Interviewer: The target is the RCK N-terminal domain of YjbQ, a putative Na(+)/H(+) antiporter from Bacillus subtilis: KKTITFIGANQMTLPVTLELPEEEYDVRVVHVYQENAEEKLSESVFAVETISDYEHETLESLGIFETDILVVATGNEDMNADIALLAKDKGTERVIASVGSPEHEAALKEQGISIFSIL

The starting minibinder is: RKIRFEFANEEARRLFEEVTPDVRALLKAKSEEEVRRLFQDMLKRYSESEAREIVGFARVVKGIREANQ

Predicted complex (target, then binder):
Amino acid sequence: KKTITFIGANQMTLPVTLELPEEEYDVRVVHVYQENAEEKLSESVFAVETISDYEHETLESLGIFETDILVVATGNEDMNADIALLAKDKGTERVIASVGSPEHEAALKEQGISIFSIL
Amino acid sequence: RKIRFEFANEEARRLFEEVTPDVRALLKAKSEEEVRRLFQDMLKRYSESEAREIVGFARVVKGIREANQ
């Protein structure tokens, strides 16, 4: 059974994560608390975890990088790139990050990180 | 361990129910042309930003599922 961790979610994207079958995937979703309606949705049964920040120490202490697949989509492209590079350095097998700038795309692809764009 | 879907309120439940059919259609799409058509139709119900996020995540999930087959 593959483990998949999503860093970042909101009420529009969380339903997409539900289409990963429980019998095939162990899905973990984490996000940083924000004062909005999405906070209540992020407390859903999908083991959505509200964490304090996306700092290296916080993410490592929570075992974030010990996952088969890591999807990084915090809503901040610079942060996504930083987390993705750290994850690869920590040995995460498959990292997928949301970036759009040519500079980030080149840097991440050089390290074997898959990218996706929210054009 | 089994995770049951639970909503904080009725509005959250309605949003999930509204988005789910669009997500499933995107996951079944066989071509980029079909994805673009679905995206254009979604603009009738969502903002462009929202539709782009849904499509982006759907492509990620689809790729994950296909690689695991």
């Amino acid at each position: 059974k593959k483990t998949i961790t999503f860093i970042g979610a909101n009420q529009m994207t969380l339903p997409v994560t539900l289409e990963l079958p429980e019998e095939e995937y162990d899905v973990r979703v984490v996000h940083v608390y924000q004062e909005n309606a999405e906070e209540k949705l992020s407390e859903s049964v999908f083991a959505v975890e509200t964490i304090s920040d996306y700092e290296h120490e916080t993410l490592e202490s929570l075992g974030i990088f010990e996952t088969d697949i890591l999807v990084v989509a915090t809503g901040n492209e610079d942060m996504n790139a930083d987390i993705a590079l750290l994850a690869k350095d920590k040995g995460t097998e498959r990292v997928i990050a949301s970036v759009g700038s040519p500079e980030h795309e080149a840097a991440l692809k050089e390290q074997g990180i898959s990218i996706f764009s929210i054009l | 361990r089994k995770i049951r879907f639970e909503f904080a309120n009725e509005e959250a439940r309605r949003l999930f129910e509204e988005v789910t059919p669009d997500v499933r259609a995107l996951l079944k799409a066989k071509s980029e042309e079909e994805v673009r058509r679905l995206f254009q139709d979604m603009l009738k119900r969502y903002s462009e930003s929202e539709a782009r996020e849904i499509v982006g995540f759907a492509r990620v999930v689809k790729g994950i599922r296909e690689a695991n087959q």

Designer: Every structure and outcome here is a prediction, with no experimental measurement behind it.

Interviewer: Binder E53 hydrogen-bonds to target N10 and rests against T13 and I118. Does E53Q make the binder less effective?

Designer: No, it is predicted to be more effective, and becomes the template, the design that further substitutions build on. Q53 keeps target N10 and I118 but loses T13. Removing the charge may help here, though no new contact explains the gain.

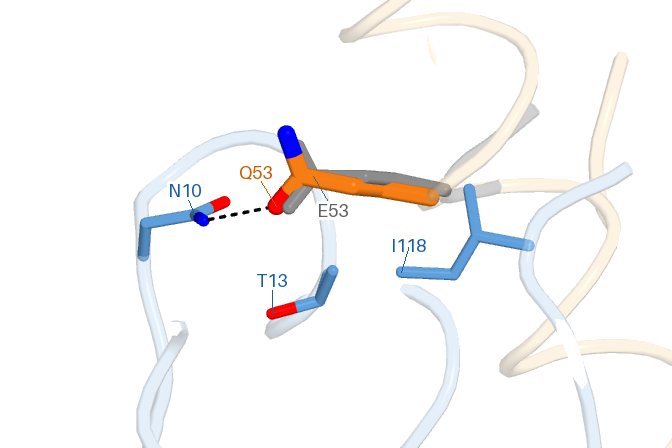
E53Q, with the old side chain gray, the new one orange, and target N10, T13 and I118 blue. Here and below, any dashes link polar atoms that lie close in one sampled model; some don't hold up in repeat predictions, and the text doesn't count them.

Interviewer: Binder A25 and R37, in helices 1 and 2, make no lasting target contact. Is binding better with A25K/R37A?

Designer: No, it is predicted to be about the same, so the template stays. Neither replacement engages the target, which probably explains the indifference.

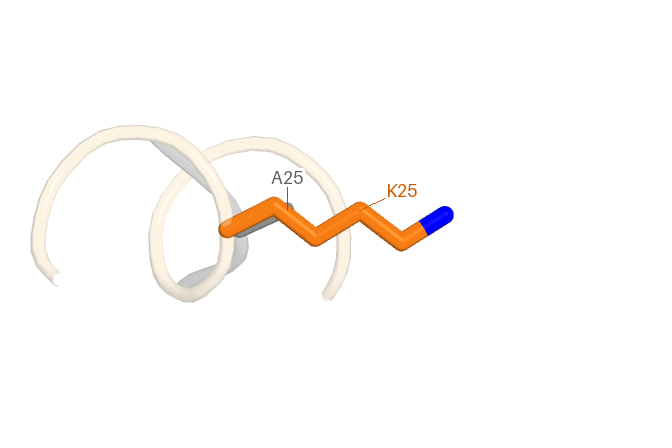
A25K, with no target residue near enough to draw.

Interviewer: Binder A12, in helix 1, grazes target Q11. Is the A12E variant worse than the template?

Designer: Yes, it is predicted to be worse. E12 hydrogen-bonds to target Q11 and meets K40, but binder N68 loses its hydrogen bond to target Y25. Accommodating the longer, charged side chain may disturb the fit elsewhere.

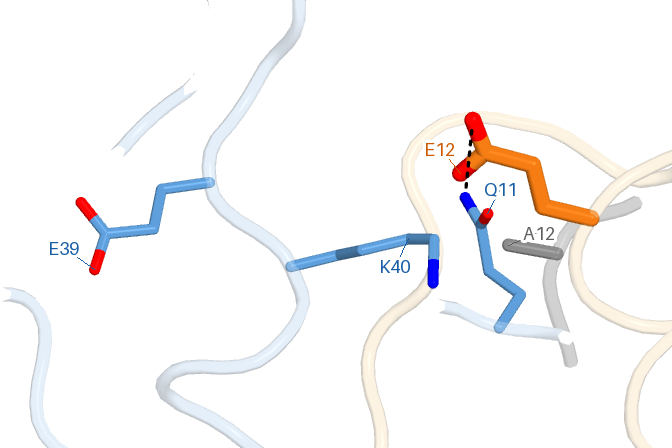
A12E with target Q11, E39 and K40.

Interviewer: Binder E50 and I54, in helix 3, both lie against target M12. What would you expect from E50T/I54W?

Designer: Expect much weaker binding. No reliable bound arrangement emerges. Tryptophan may be too bulky beside target M12, but its effect cannot be separated from the threonine's.

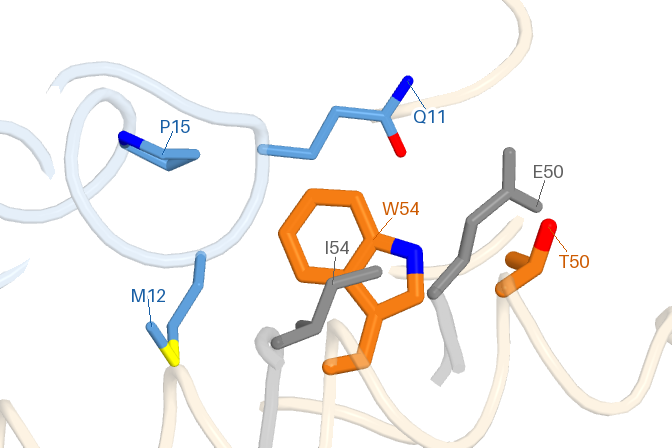
E50T/I54W with target Q11, M12 and P15.

Interviewer: Binder E6 lies near the like-charged target E43, and G56 brushes target F116 and S117. Binder F57 contacts target F6, T13, V16, A73 and F116, while A67 grazes target R94. Does E6R/G56A/F57M/A67E enhance binding?

Designer: Yes, slightly, by prediction, and it becomes the template. Binder E67 forms a salt bridge with target R94, and M57 keeps the ring's partners except A73. Binder R6 skims target S44 and V45, while A56 keeps glycine's faint contacts. Better charge matching may contribute, but no substitution is isolated.

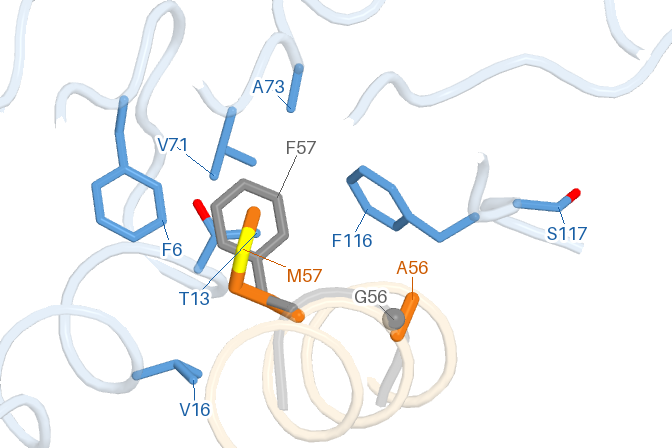
G56A/F57M with target F6, T13, V16, A73, F116 and S117.

Interviewer: In the binder's opening loop, R1 has no steady partner and R4 just reaches target A47. Any benefit from R1N/R4N?

Designer: No predicted benefit and no harm, so the template stands. N1 brushes target V45 and A47, and N4 the target stretch around K40. Such light contacts probably contribute little.

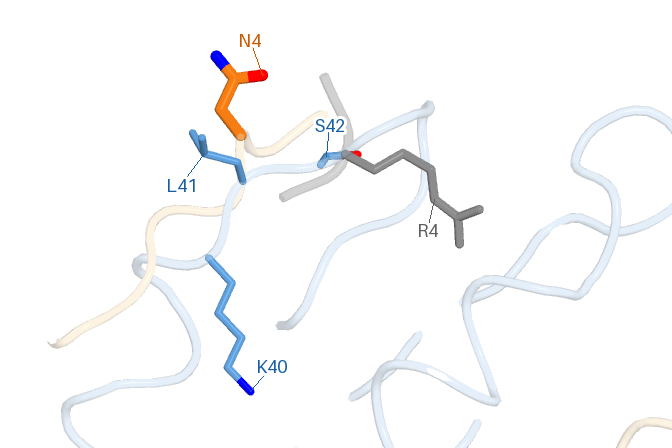
R4N with target K40, L41 and S42, the old binder overlaid on the new pose.

Interviewer: In this template, binder A12 has no lasting target contact. Does A12E make the binder less effective here?

Designer: Yes, far less effective in the prediction. E12 meets target Q11, the binder shifts, and its F5, L15 and R24 lose packing against target L18, M12 and E19, respectively. Both results suggest that glutamate here unsettles the binder's seating.

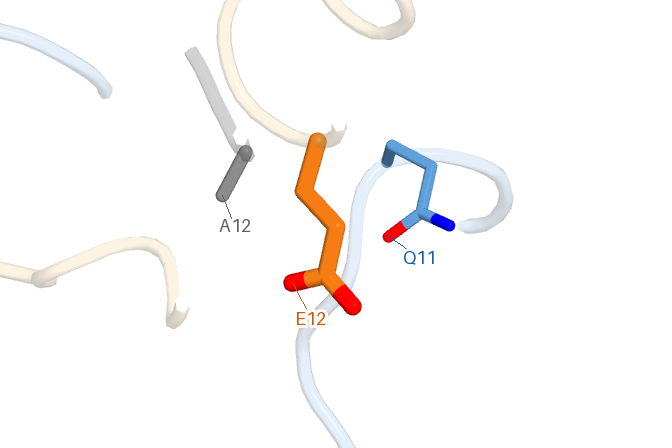
A12E with target Q11, the old binder overlaid on the new pose.

Interviewer: Binder F5 contacts target L18 and V45, and L27 contacts target E19. Binder R6 skims target S44 and V45, as A56 does target F116 and S117. Is binding better with F5Y/R6L/L27H/A56L?

Designer: No, it is predicted to be far worse. Y5 hydrogen-bonds to target T17, L6 pairs backbones with target F46, and L56 presses on target S98, F116 and I118, while H27 hardly reaches target E19. The binder shifts, losing contacts with target M12 and N10. The new contacts seem to come at the expense of better ones.

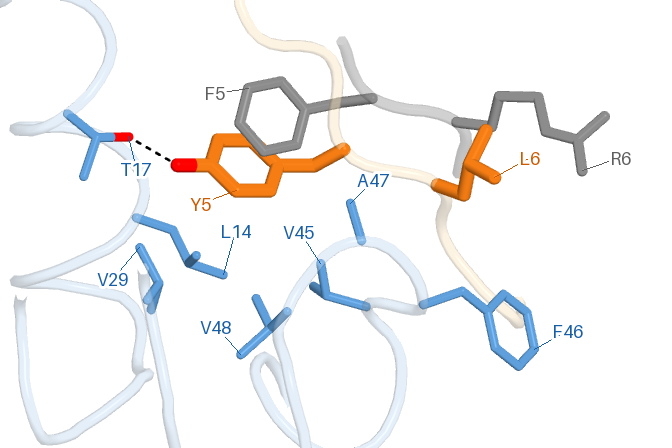
F5Y/R6L with target L14, T17, V45, F46 and V48.

Interviewer: Binder F16, in helix 1, covers target L14, P15 and L18, and N68, ending helix 3, hydrogen-bonds to target Y25. Is F16M/N68D worse than the template?

Designer: Yes, its computed binding is worse. D68 keeps that bond and adds salt bridges to target K2 and R94, while M16 trades target L18 for F46. Losing the aromatic ring on this hydrophobic patch may outweigh the charge pairs, though either substitution could be responsible.

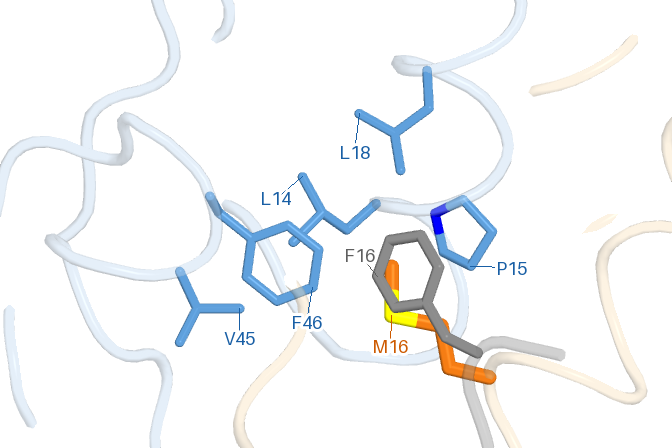
F16M with target L14, P15, L18 and F46.

Interviewer: Binder R4 grazes target A47, F5 contacts target L18 and V45, A12 has no steady partner, and L27 contacts target E19. What would you expect from R4N/F5V/A12E/L27I?

Designer: Expect far weaker binding. N4 meets target K40, V5 moves to target L14 and L41, E12 meets target Q11, and I27 keeps target E19. The binder shifts and loses contacts with target N10, M12 and V71. A12E is a plausible cause, since it also displaces this template on its own.

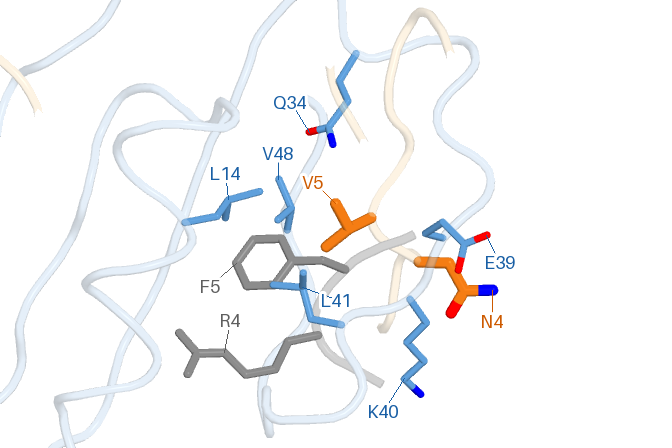
R4N/F5V with target L14, E39, K40 and L41, the old binder overlaid on the new pose.

Interviewer: Binder K2 brushes target E22, and F5 spans target L18 and V45. Does K2N/F5V enhance binding?

Designer: No, it reduces predicted binding. N2 still brushes target E22, but V5 keeps only target V45, and binder Q53 loses target I118. Valine's shorter reach may matter in this setting.

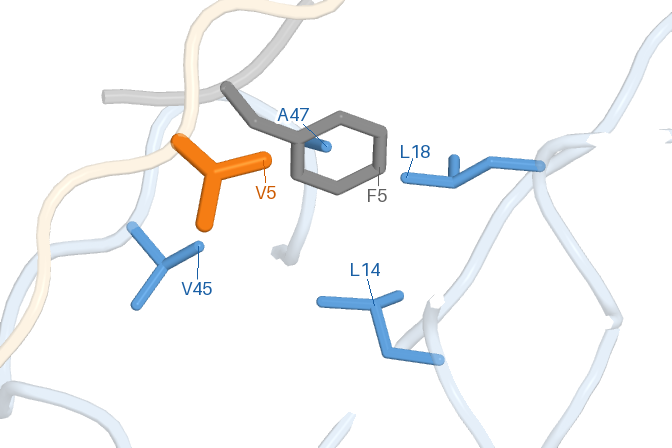
F5V with target L14, L18, V45 and A47, the old binder overlaid on the new pose.

Interviewer: Binder K2 skims target E22, V23 contacts target V16, and N68 bonds to target Y25. Binder M57 nestles among target F6, T13, V16 and F116. Any benefit from K2T/V23A/M57R/N68S?

Designer: None. It is a large predicted liability, with no dependable placement of the binder. I suspect M57R, because burying a charge among mostly nonpolar side chains is costly, but the other substitutions could contribute.

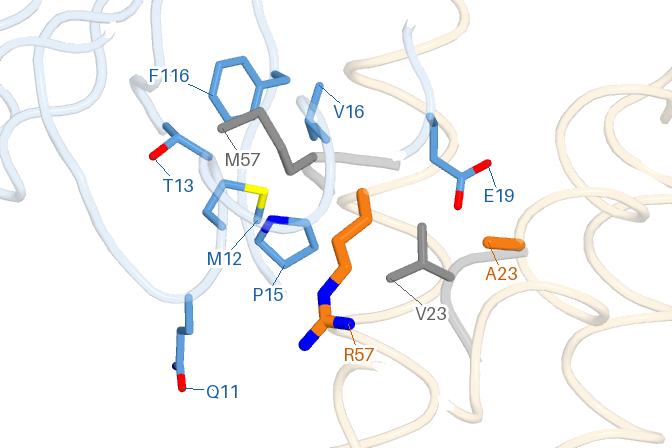
V23A/M57R with target T13, V16, E19 and F116.

Interviewer: Binder K2, M57 and N68 start with those same partners, and F5 with target L18 and V45. Does K2T/F5I/M57R/N68D make the binder less effective?

Designer: Yes, it is predicted to be far less effective, and the complex is too uncertain for reading contacts. That again fits a poorly tolerated arginine at binder position 57, although both variants also share K2T.

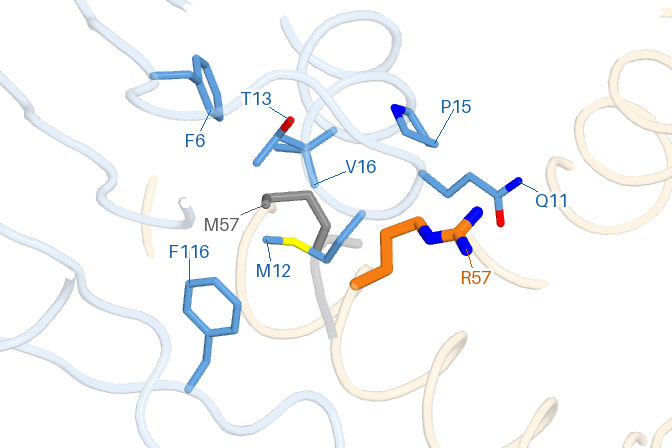
M57R with target F6, T13, V16 and F116.

Interviewer: Binder V19, in helix 1, sits against target P15. Is binding better with V19I?

Designer: No, modelled binding is about the same, and the template stays. I19 adds target M12, while binder F16 loses target L14. The extra methyl group seems to fit, with gains and losses perhaps cancelling.

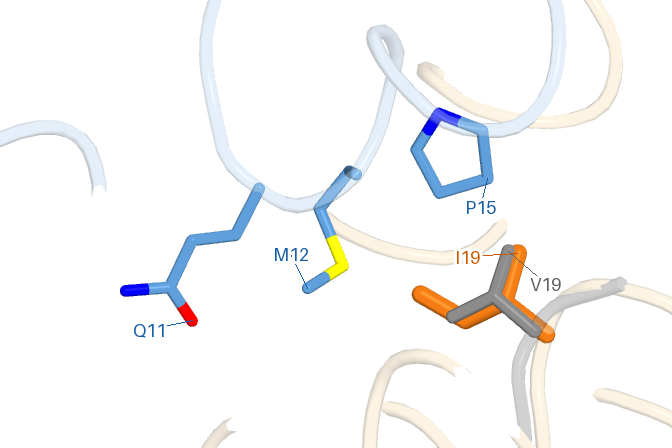
V19I with target Q11, M12 and P15.

Interviewer: Binder F5 contacts target L18 and V45, while P21 and K28, in binder helix 1, have no steady partners. Binder R65 hydrogen-bonds to the backbone of target E19 and lies along L20, P21 and Y25. Is F5V/P21R/K28A/R65I worse than the template?

Designer: No, it is predicted to be better and becomes the template. I65 rests on target L20 and P21, V5 keeps target V45, and binder R21 and A28 stay unengaged. Binder R6 and F7 gain backbone hydrogen bonds to target V45 and S44. Isoleucine may suit its nonpolar neighbours, and removing proline may steady the helix. F5V also appears in poorer variants, so it may just be a passenger.

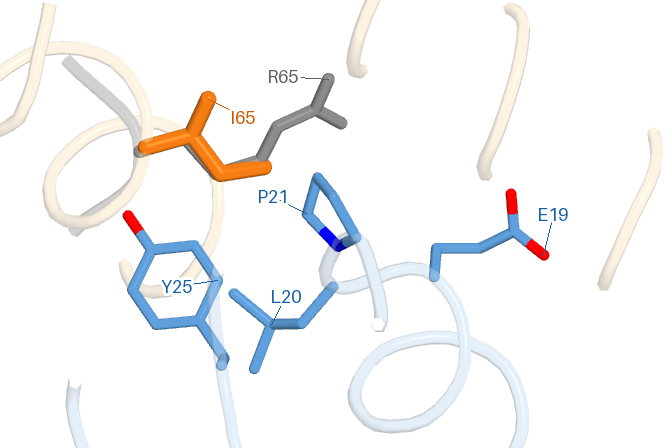
R65I with target E19, L20, P21 and Y25.

Interviewer: Binder Q53 engages target N10 and I118, and M57 contacts target F6, T13, V16 and F116. What would you expect from restoring the starting residues with Q53E/M57F?

Designer: Expect roughly unchanged binding, so the template stays. E53 adds target T13, and F57 trades target F6 for A73. Either pair seems workable, so glutamine's earlier advantage may depend on context or be offset by phenylalanine.

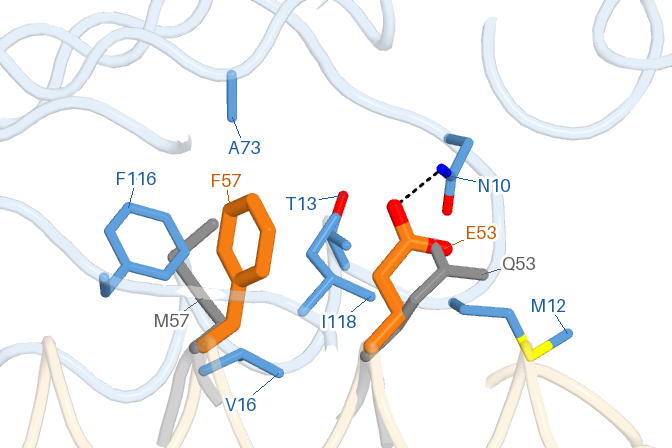
Q53E/M57F with target N10, T13, V16, A73, F116 and I118.

Interviewer: Binder K2 grazes target E22, and V23 now contacts target V16 and E19. Does K2H/V23A enhance binding?

Designer: Yes, it enhances predicted binding and becomes the template. H2 has no lasting contact, A23 keeps target V16, and binder Y46 and M57 gain target M12 and T17, respectively. A smaller side chain may let helix 1 settle more comfortably, though the histidine could also contribute.

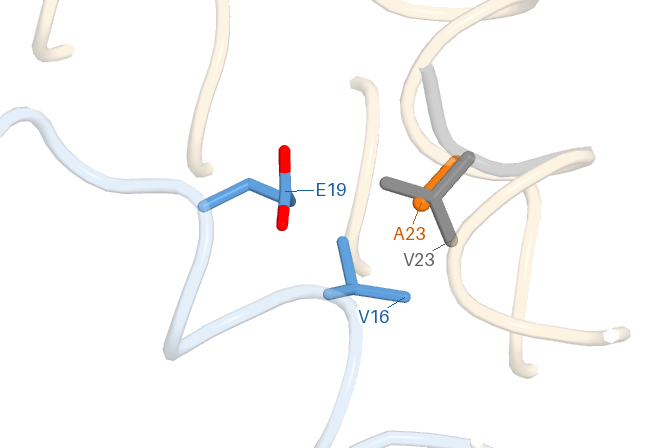
V23A with target V16 and E19.

Interviewer: Binder R1 brushes target E22, A23 contacts target V16, I54 contacts target M12, and V61 lies against target V16 and L20. Any benefit from R1L/A23M/I54Y/V61W?

Designer: None. It is a large predicted liability, yielding no trustworthy bound structure. Enlarging binder positions 23, 54 and 61 together probably overcrowds the interface, but the blame cannot be divided.

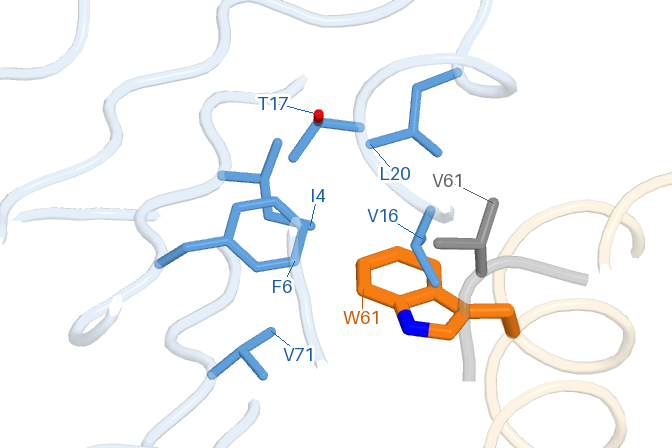
V61W with target I4, F6, V16, T17, L20 and V71.

Interviewer: Which design comes out best overall?

Designer: The template that gains K2H/V23A, on top of E53Q, E6R/G56A/F57M/A67E and F5V/P21R/K28A/R65I. It is predicted to bind far better than the start, with a confidently modelled interface.

Its sequence is: RHIRVRFANEEARRLFEEVTRDARALLAAKSEEEVRRLFQDMLKRYSESEARQIVAMARVVKGIIEENQ

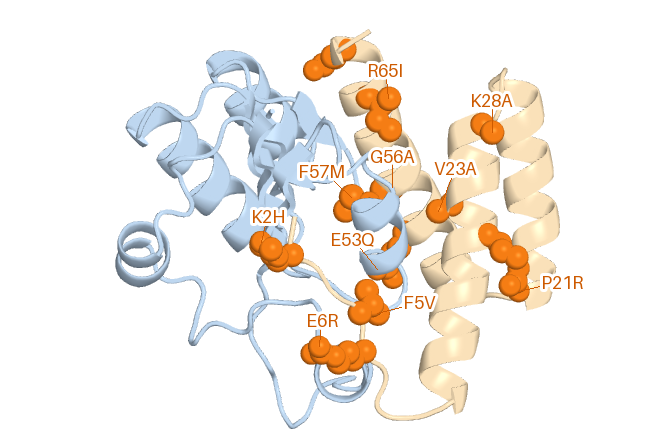
The final complex, with the target pale blue, the binder pale orange and side chains that differ from the start as orange spheres.

Interviewer: What does this target want from a binder?

Designer: The predictions favor a nonpolar face on binder helix 3. I54 meets target M12, methionine or phenylalanine at 57 sits by target V16 and F116, and V60 covers target V71 and I96. Binder V61 and I65 meet target L20, and I64 reaches target I4, Y25 and I69. From binder helix 1, F16 covers target L14, P15 and L18, valine or isoleucine at 19 meets target P15, and alanine suffices at 23.

Around that core, the favored designs keep polar partners: binder Q53 and N68 hydrogen-bond to target N10 and Y25, while binder R24 and E67 form salt bridges with target E19 and R94.

The predictions argue most directly against glutamate at binder position 12. From combined substitutions, they also disfavor arginine at 57, large aromatics at 54 or 61, and losing the ring at 16. Extra contacts from the binder's opening loop appear in better and worse variants alike, so the predictions favor keeping the helices seated over adding contacts there.